# Editing a nanobody against a Streptomyces response regulator

The starting design is a nanobody that lies across the helices and loops of a Streptomyces response regulator transcription factor. All structures and changes in binding here are predicted, not measured.

Target sequence: MDHPPVIDEVELRILRLLCEGLGEAAIGRRVGLGHRTVQRRMRNLMTRWQVSGRVALGARAQELGLLSASGKG

Starting nanobody: EVQLVESGGGLVQAGGSLRLSCAASGFTAIIAIMYWYRQAPGKEREWVAAIYGGGVTNYADSVKGRFTISRDNSKNTVYLQMNSLKPEDTAVYYCNVLTLDDDGQANTYWGQGTQVTVSS

Computed backbone of the complex, before any changes:
Amino acid sequence: MDHPPVIDEVELRILRLLCEGLGEAAIGRRVGLGHRTVQRRMRNLMTRWQVSGRVALGARAQELGLLSASGKG
Amino acid sequence: EVQLVESGGGLVQAGGSLRLSCAASGFTAIIAIMYWYRQAPGKEREWVAAIYGGGVTNYADSVKGRFTISRDNSKNTVYLQMNSLKPEDTAVYYCNVLTLDDDGQANTYWGQGTQVTVSS
């Protein structure tokens, strides 16, 4: 089957904000998208990474090393 | 200044191998993921391979099993080992980097590309 598509700048920002605890509407305001578009992007990432739910998505992003090696610091 | 410099391209016979390098310098942000893309004459640019900051790799179906992406953790350099090359692999190969800075801004950077030509 198909390989995961490329992650773009918007998706990376969504993942960062998700891990900071923002809800989808707030994420949308920060990145300039409606909350339904944010939901769709997150759902597509969940499918690509074979995870379910916001917590698993955030954990996967951290595991992949997309956001920070050691956090804030 | 941020720079991405590809190298290692050239002319090779079908069935041969090449190893491409992409050296990244001047980055102060997290390099979240590095990609290889390629563009053949008259065709759209297409994704070839990716390596995430944590080391996980992904490949396009057309190169799976023949190409291997890897990263030197001691420096920001990514490699593309290309084996069993075919004439259809002829293209300009581009390095592409996605970064995330401390302010939460994401940026995309492209190299100038390196030509790979596979003769039959």

Numbering runs sequentially along each chain, without an antibody scheme. The binder's CDR1 touches the target's Val6, Ile7, Leu12 and Leu66, while CDR2 rests against target Leu64 and Leu66. CDR3 follows the helix carrying target Glu9, Leu12, Arg13 and Arg16. Each trial edits the baseline, the best design so far, which is initially this one.

## Trial 1: Tyr59 to Thr, Leu98 to Met, Asp101 to Tyr, Gly104 to Trp

In silico, these edits should sharply lower affinity. In CDR3, Met98 misses target Ile7, which leucine touched, and Tyr101 loses the backbone hydrogen bond to target Arg16. Binder Trp104 adds packing on target Arg16, Leu17 and Glu20, apparently too little to compensate. Binder position 59 has no steady contact either way.

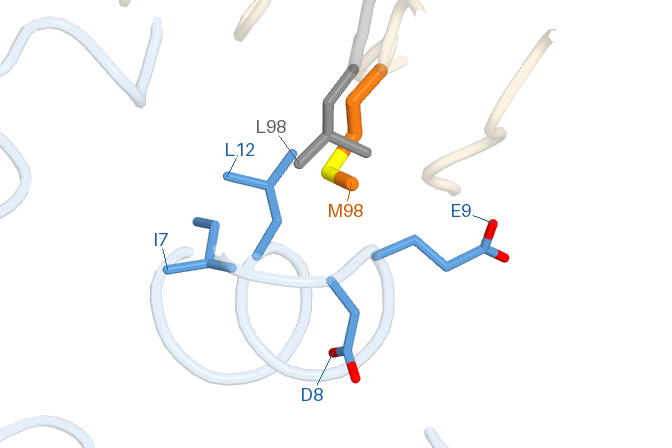
Leu98 to Met beside target Ile7, Asp8, Glu9 and Leu12, with the old side chain gray, the new one orange and target residues blue. Each close-up shows one of several predicted models, with close polar atoms joined by dashes; the text follows the consensus of the predictions, so the two can differ.

## Trial 2: Val56 to Ile, Leu98 to Asn, Thr99 to Tyr, Thr108 to His

According to the structural model, this set greatly decreases binding. The variant cannot be placed reliably, so only the old contacts offer clues. Binder Leu98 lay against target Ile7 and Leu12, which may suit polar asparagine poorly, and binder Thr108 hydrogen-bonded to target Glu9.

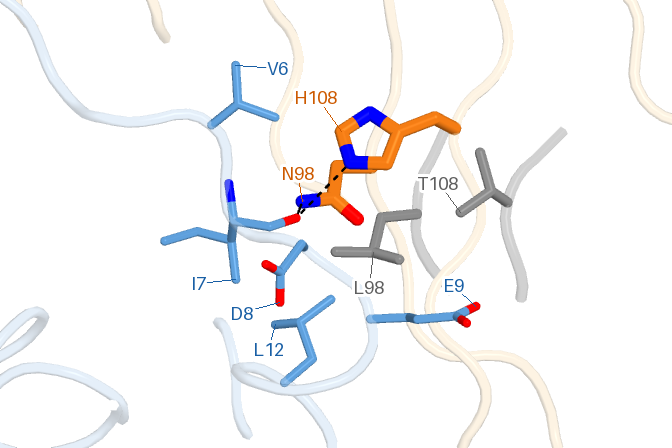
Leu98 to Asn and Thr108 to His, with target Val6 through Glu9 and Leu12.

## Trial 3: Tyr35 to His, Tyr52 to Leu, Gly54 to Lys, Leu98 to Glu

With these edits introduced, predicted affinity falls steeply, and the pose is uncertain. Binder Tyr35 had packed on target Val6 and hydrogen-bonded to the Ile7 backbone. Binder Glu98 would bring negative charge near target Asp8 and Glu9, a plausible source of repulsion.

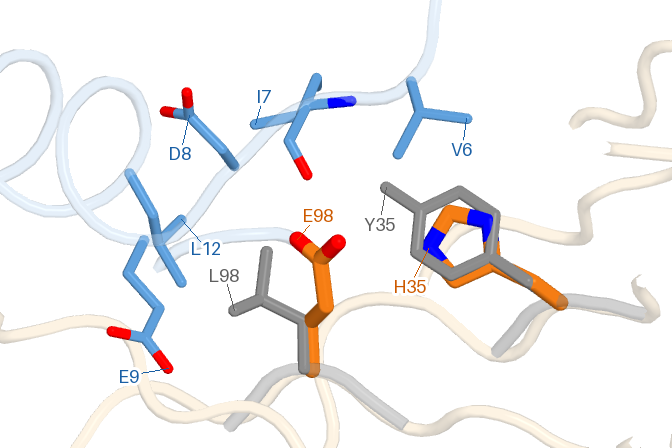
Leu98 to Glu and Tyr35 to His, laid onto the baseline pose near target Val6 through Glu9 and Leu12.

## Trial 4: Tyr59 to Gln, Gly104 to Tyr, Ala106 to Tyr, Thr108 to His

The computed consequence is much weaker binding, with no dependable pose. The binder's small Ala106 had nestled against target Glu9, Leu12 and Arg13, where a tyrosine ring may not fit, though any of the edits could contribute.

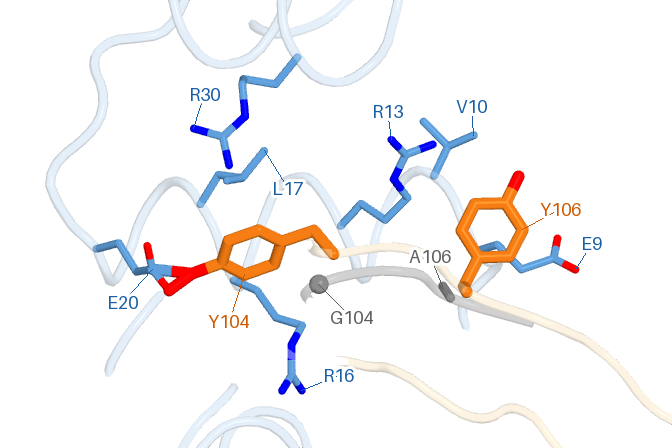
Ala106 to Tyr and Gly104 to Tyr, with target Glu9, Arg13, Arg16 and Leu17.

## Trial 5: Gly53 to Leu, Asn107 to Asp

In silico, this pair should lower affinity. Both binder positions only graze the target, before and after. Elsewhere, binder Gln105 gains a hydrogen bond to target Arg13, but Ile30 and Ala32 lose their packing on the target, suggesting that CDR1 shifts.

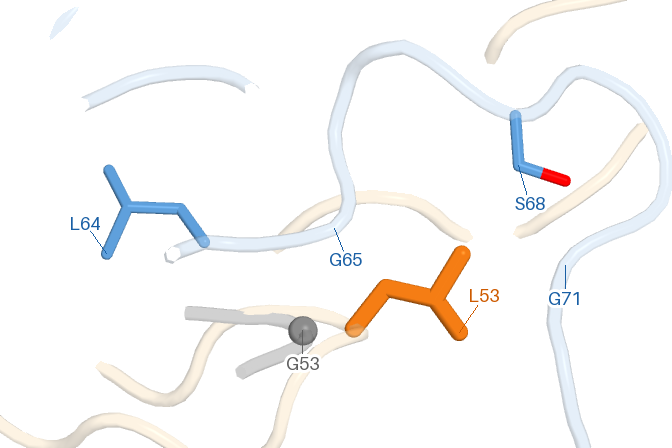
Gly53 to Leu near target Leu64, Gly65, Ser68 and Gly71.

## Trial 6: Tyr52 to Lys, Asp102 to Glu, Gly104 to Met, Asn107 to Trp

The structural model has these edits decreasing binding severely, and settles on no pose. Binder Tyr52 had covered target Leu64 and Leu66, a greasy surface that probably suits a ring better than charged lysine.

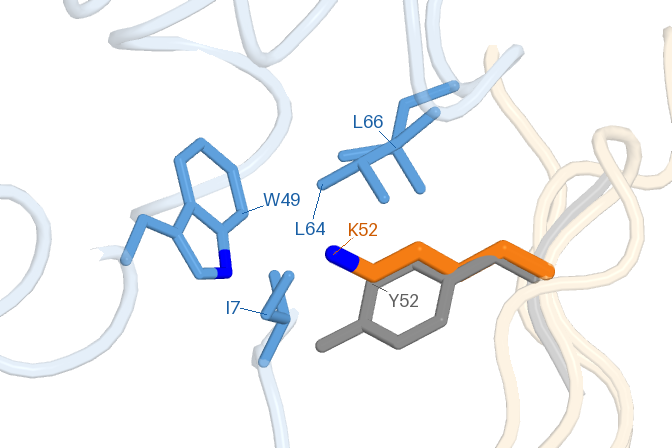
Tyr52 to Lys, laid onto the baseline pose near target Ile7, Trp49, Leu64 and Leu66.

## Trial 7: Ile30 to Ser, Ala32 to Val, Tyr35 to Gly, Tyr59 to Val

With this set introduced, modelled affinity falls. Binder Ser30 hydrogen-bonds to the target's Ser68 backbone, and Val32 keeps alanine's contacts. However, binder Gly35 gives up the tyrosine's hold on target Val6 and Ile7, and binder Leu98 leaves target Ile7 and Asp8. Loosening that stretch is a likely cost.

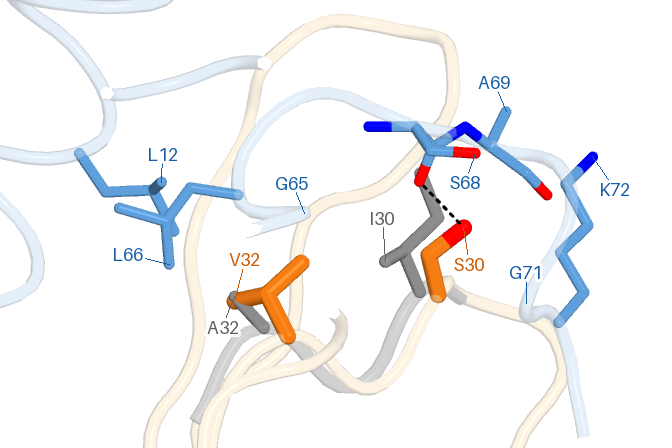
Ile30 to Ser and Ala32 to Val, with target Leu12, Leu66, Ser68 and Ala69.

## Trial 8: Gly53 to Tyr, Gly54 to Ser, Gly104 to Arg, Asn107 to Phe

The predicted consequence is greatly weakened binding, without a trustworthy pose. Binder Gly104 had hydrogen-bonded through its backbone to target Arg13. An arginine there could be repelled by the target's own arginines, though nothing isolates that effect.

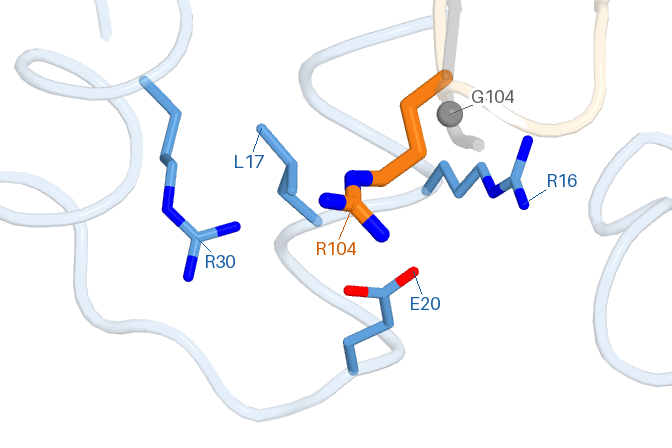
Gly104 to Arg near target Arg16, Leu17, Glu20 and Arg30.

## Trial 9: Gly53 to Leu, Val56 to Gln

In silico, these CDR2 edits should lower affinity substantially. Binder Leu53 packs on target Gly65, and Gln56 lies on target Leu64 as valine did. The losses appear elsewhere: binder Ile30, Ala32 and Leu100 slip off target Ser68, Leu66 and Leu67, respectively.

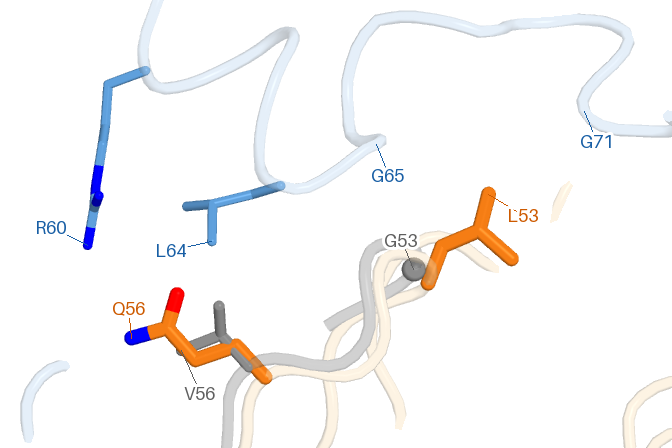
Val56 to Gln and Gly53 to Leu, with target Arg60, Leu64, Gly65 and Gly71.

## Trial 10: Ile30 to Ala, Tyr52 to Trp, Gly54 to Leu, Leu100 to Arg

According to the structural model, this combination strongly decreases binding and leaves the pose unresolved. Binder Leu100 had packed on target Leu12, Arg16 and Leu67, so arginine would put a charge beside leucines and a like charge. The bulkier CDR2 residues might also crowd the interface.

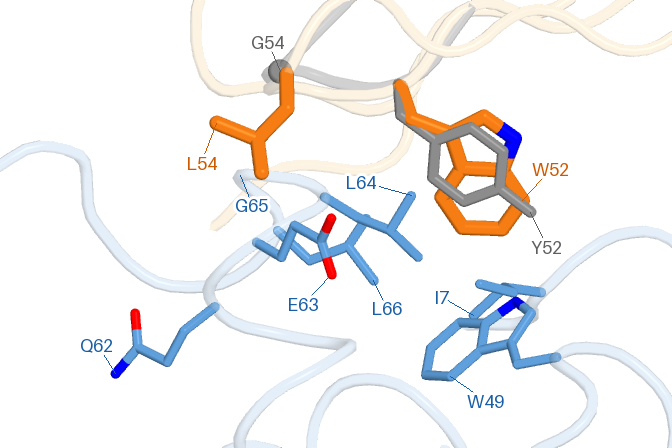
Tyr52 to Trp and Gly54 to Leu, laid onto the baseline pose near target Gln62 through Leu66.

## Trial 11: Ala32 to Arg, Gly53 to Leu, Gly54 to Ser, Val56 to Gln

With these edits introduced, predicted affinity rises, and the variant becomes the baseline. Binder Ala32 offered only packing, whereas Arg32 hydrogen-bonds to the backbone of target Gly65, Leu66 and Ser68. Arginine suits such loops because it can donate to several exposed carbonyls. Binder Ser54 keeps glycine's backbone bond to target Leu64 and adds a side-chain bond and packing there.

Leu53 and Gln56 fared badly by themselves in trial 9, so the gain traces to adding Arg32 and Ser54, whose shares cannot be separated.

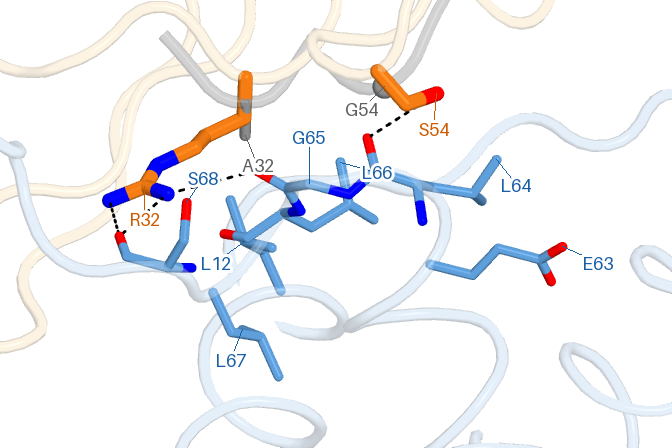
Ala32 to Arg and Gly54 to Ser, with target Leu12 and Glu63 through Ser68.

## Trial 12: Asn58 to Asp, Asn107 to Asp

The computed consequence is strengthened binding, and both edits carry forward. The contacts do not explain why. Like the asparagines before them, binder Asp58 packs on target Pro5 and Asp107 skims target Glu9. Binder Tyr52 even loses a hydrogen bond to the Pro5 backbone.

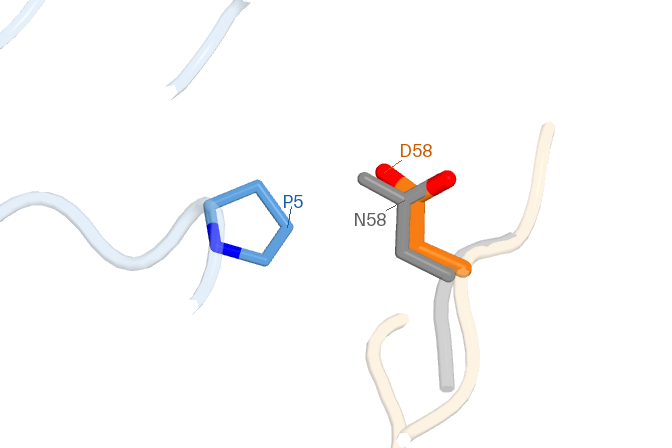
Asn58 to Asp beside target Pro5.

## Trial 13: Arg32 to Pro, Leu53 to Gly, Ser54 to Gly, Gly104 to Val

In silico, this set should lower affinity drastically. Binder Pro32 packs on target Leu12 and Leu66 but cannot donate arginine's hydrogen bonds, and Gly54 loses serine's side-chain bond to target Leu64. Binder Val104 adds packing on target Arg13, Arg16 and Leu17, yet the lost loop bonds seem to matter more.

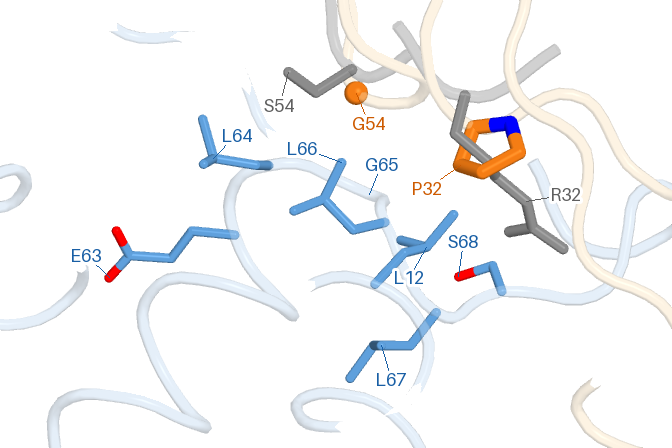
Arg32 to Pro and Ser54 to Gly, with target Leu12 and Glu63 through Ser68.

## Trial 14: Met34 to Thr, Asp103 to Gly, Gly104 to Asp, Gln105 to Glu

According to the structural model, these edits increase binding, making a new baseline. Binder Asp104 keeps the backbone bond to target Arg13, adds salt bridges to target Arg13 and Arg30, and packs on target Leu17. Binder Gly103 gains a backbone hydrogen bond to target Arg16, while Thr34 and Glu105, like their predecessors, make no lasting contact. Charge pairing is an appealing explanation, though no edit is tested alone.

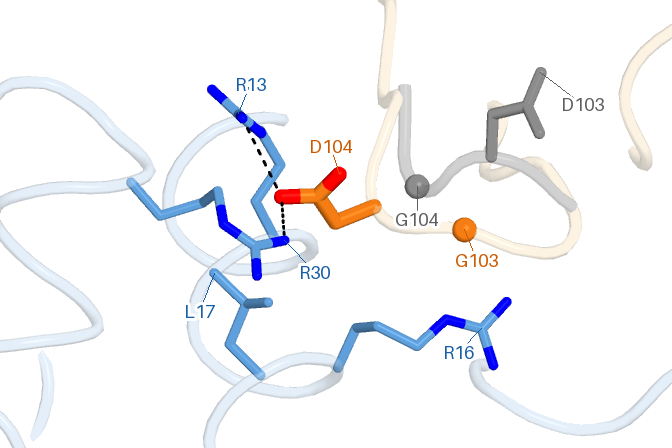
Gly104 to Asp and Asp103 to Gly, with target Arg13, Arg16, Leu17 and Arg30.

## Trial 15: Gly103 to Gln, Asp107 to Ile

With this pair introduced, expected affinity falls sharply. Binder Gln103 loses the bond to target Arg16, and binder Asp104 trades target Arg13 for Arg16, ending up near the like-charged target Glu20. Glycine may permit a loop shape that glutamine disfavors. Binder position 107 still only brushes target Glu9.

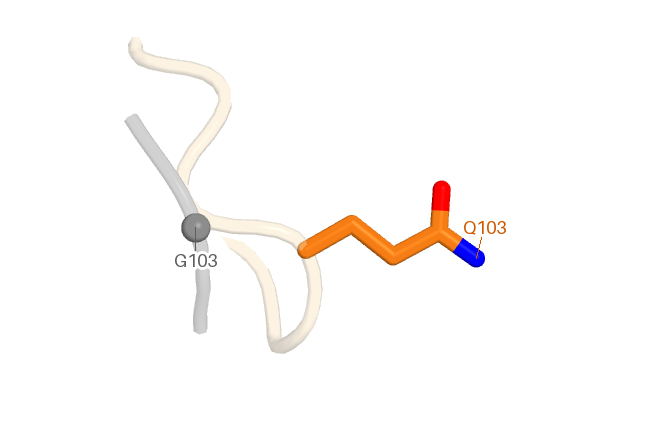
Gly103 to Gln, with no target residue close enough to draw.

## Trial 16: Ser54 to Gln, Gly103 to Glu, Asp104 to Glu, Thr108 to Leu

The predicted consequence is much weaker binding. The binder's longer Glu104 keeps the salt bridge to target Arg30, but loses the one to Arg13 and approaches target Glu20. Binder Glu103 lets go of target Arg16, Gln54 lacks serine's side-chain bond to target Leu64, and Leu108 largely leaves target Glu9.

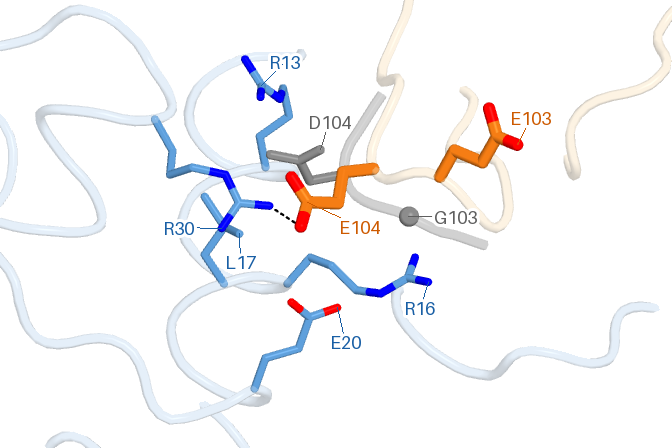
Asp104 to Glu and Gly103 to Glu, with target Arg13, Arg16, Leu17, Glu20 and Arg30.

## What this target wants from a binder

The best design comes from trial 14 and includes the edits of trials 11 and 12. It is predicted to bind far better than the start, with a confidently modelled interface.

Final nanobody: EVQLVESGGGLVQAGGSLRLSCAASGFTAIIRITYWYRQAPGKEREWVAAIYLSGQTDYADSVKGRFTISRDNSKNTVYLQMNSLKPEDTAVYYCNVLTLDDGDEADTYWGQGTQVTVSS

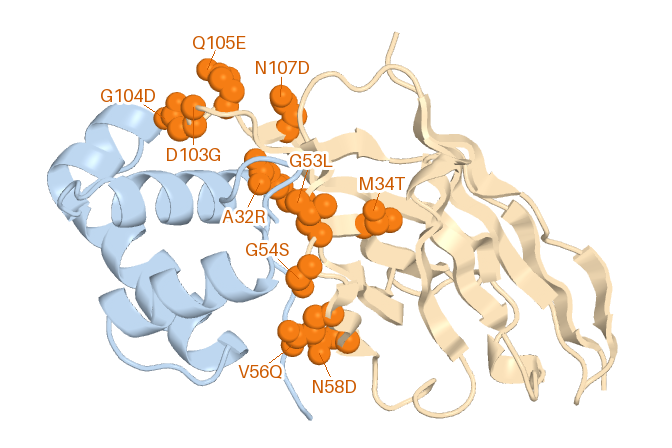
The final complex, with the target pale blue, the binder pale orange and side chains that differ from the start as orange spheres.

The predictions favor keeping a hydrophobic center: binder Ile33, Tyr35, Trp47, Tyr52, Leu98 and Leu100, against target Val6, Ile7, Leu12, Leu64 and Leu66. Around it, they favor hydrogen-bond donors for the target's backbone from Leu64 to Ser68, supplied by binder Arg32 and the small Ser54. Facing target Arg13, Arg16 and Arg30, they favor flexible Gly103 followed by short, acidic Asp104.

The computed outcomes argue against putting charge into the hydrophobic center, stripping binder Tyr35, or adding bulk at binder positions 103, 104 and 106. Extra packing at 104 never comes with a predicted gain unless the residue is aspartate. Because the edits come in groups, these preferences remain inferences, and Leu53 with Gln56 shows how much an edit's fate depends on its companions.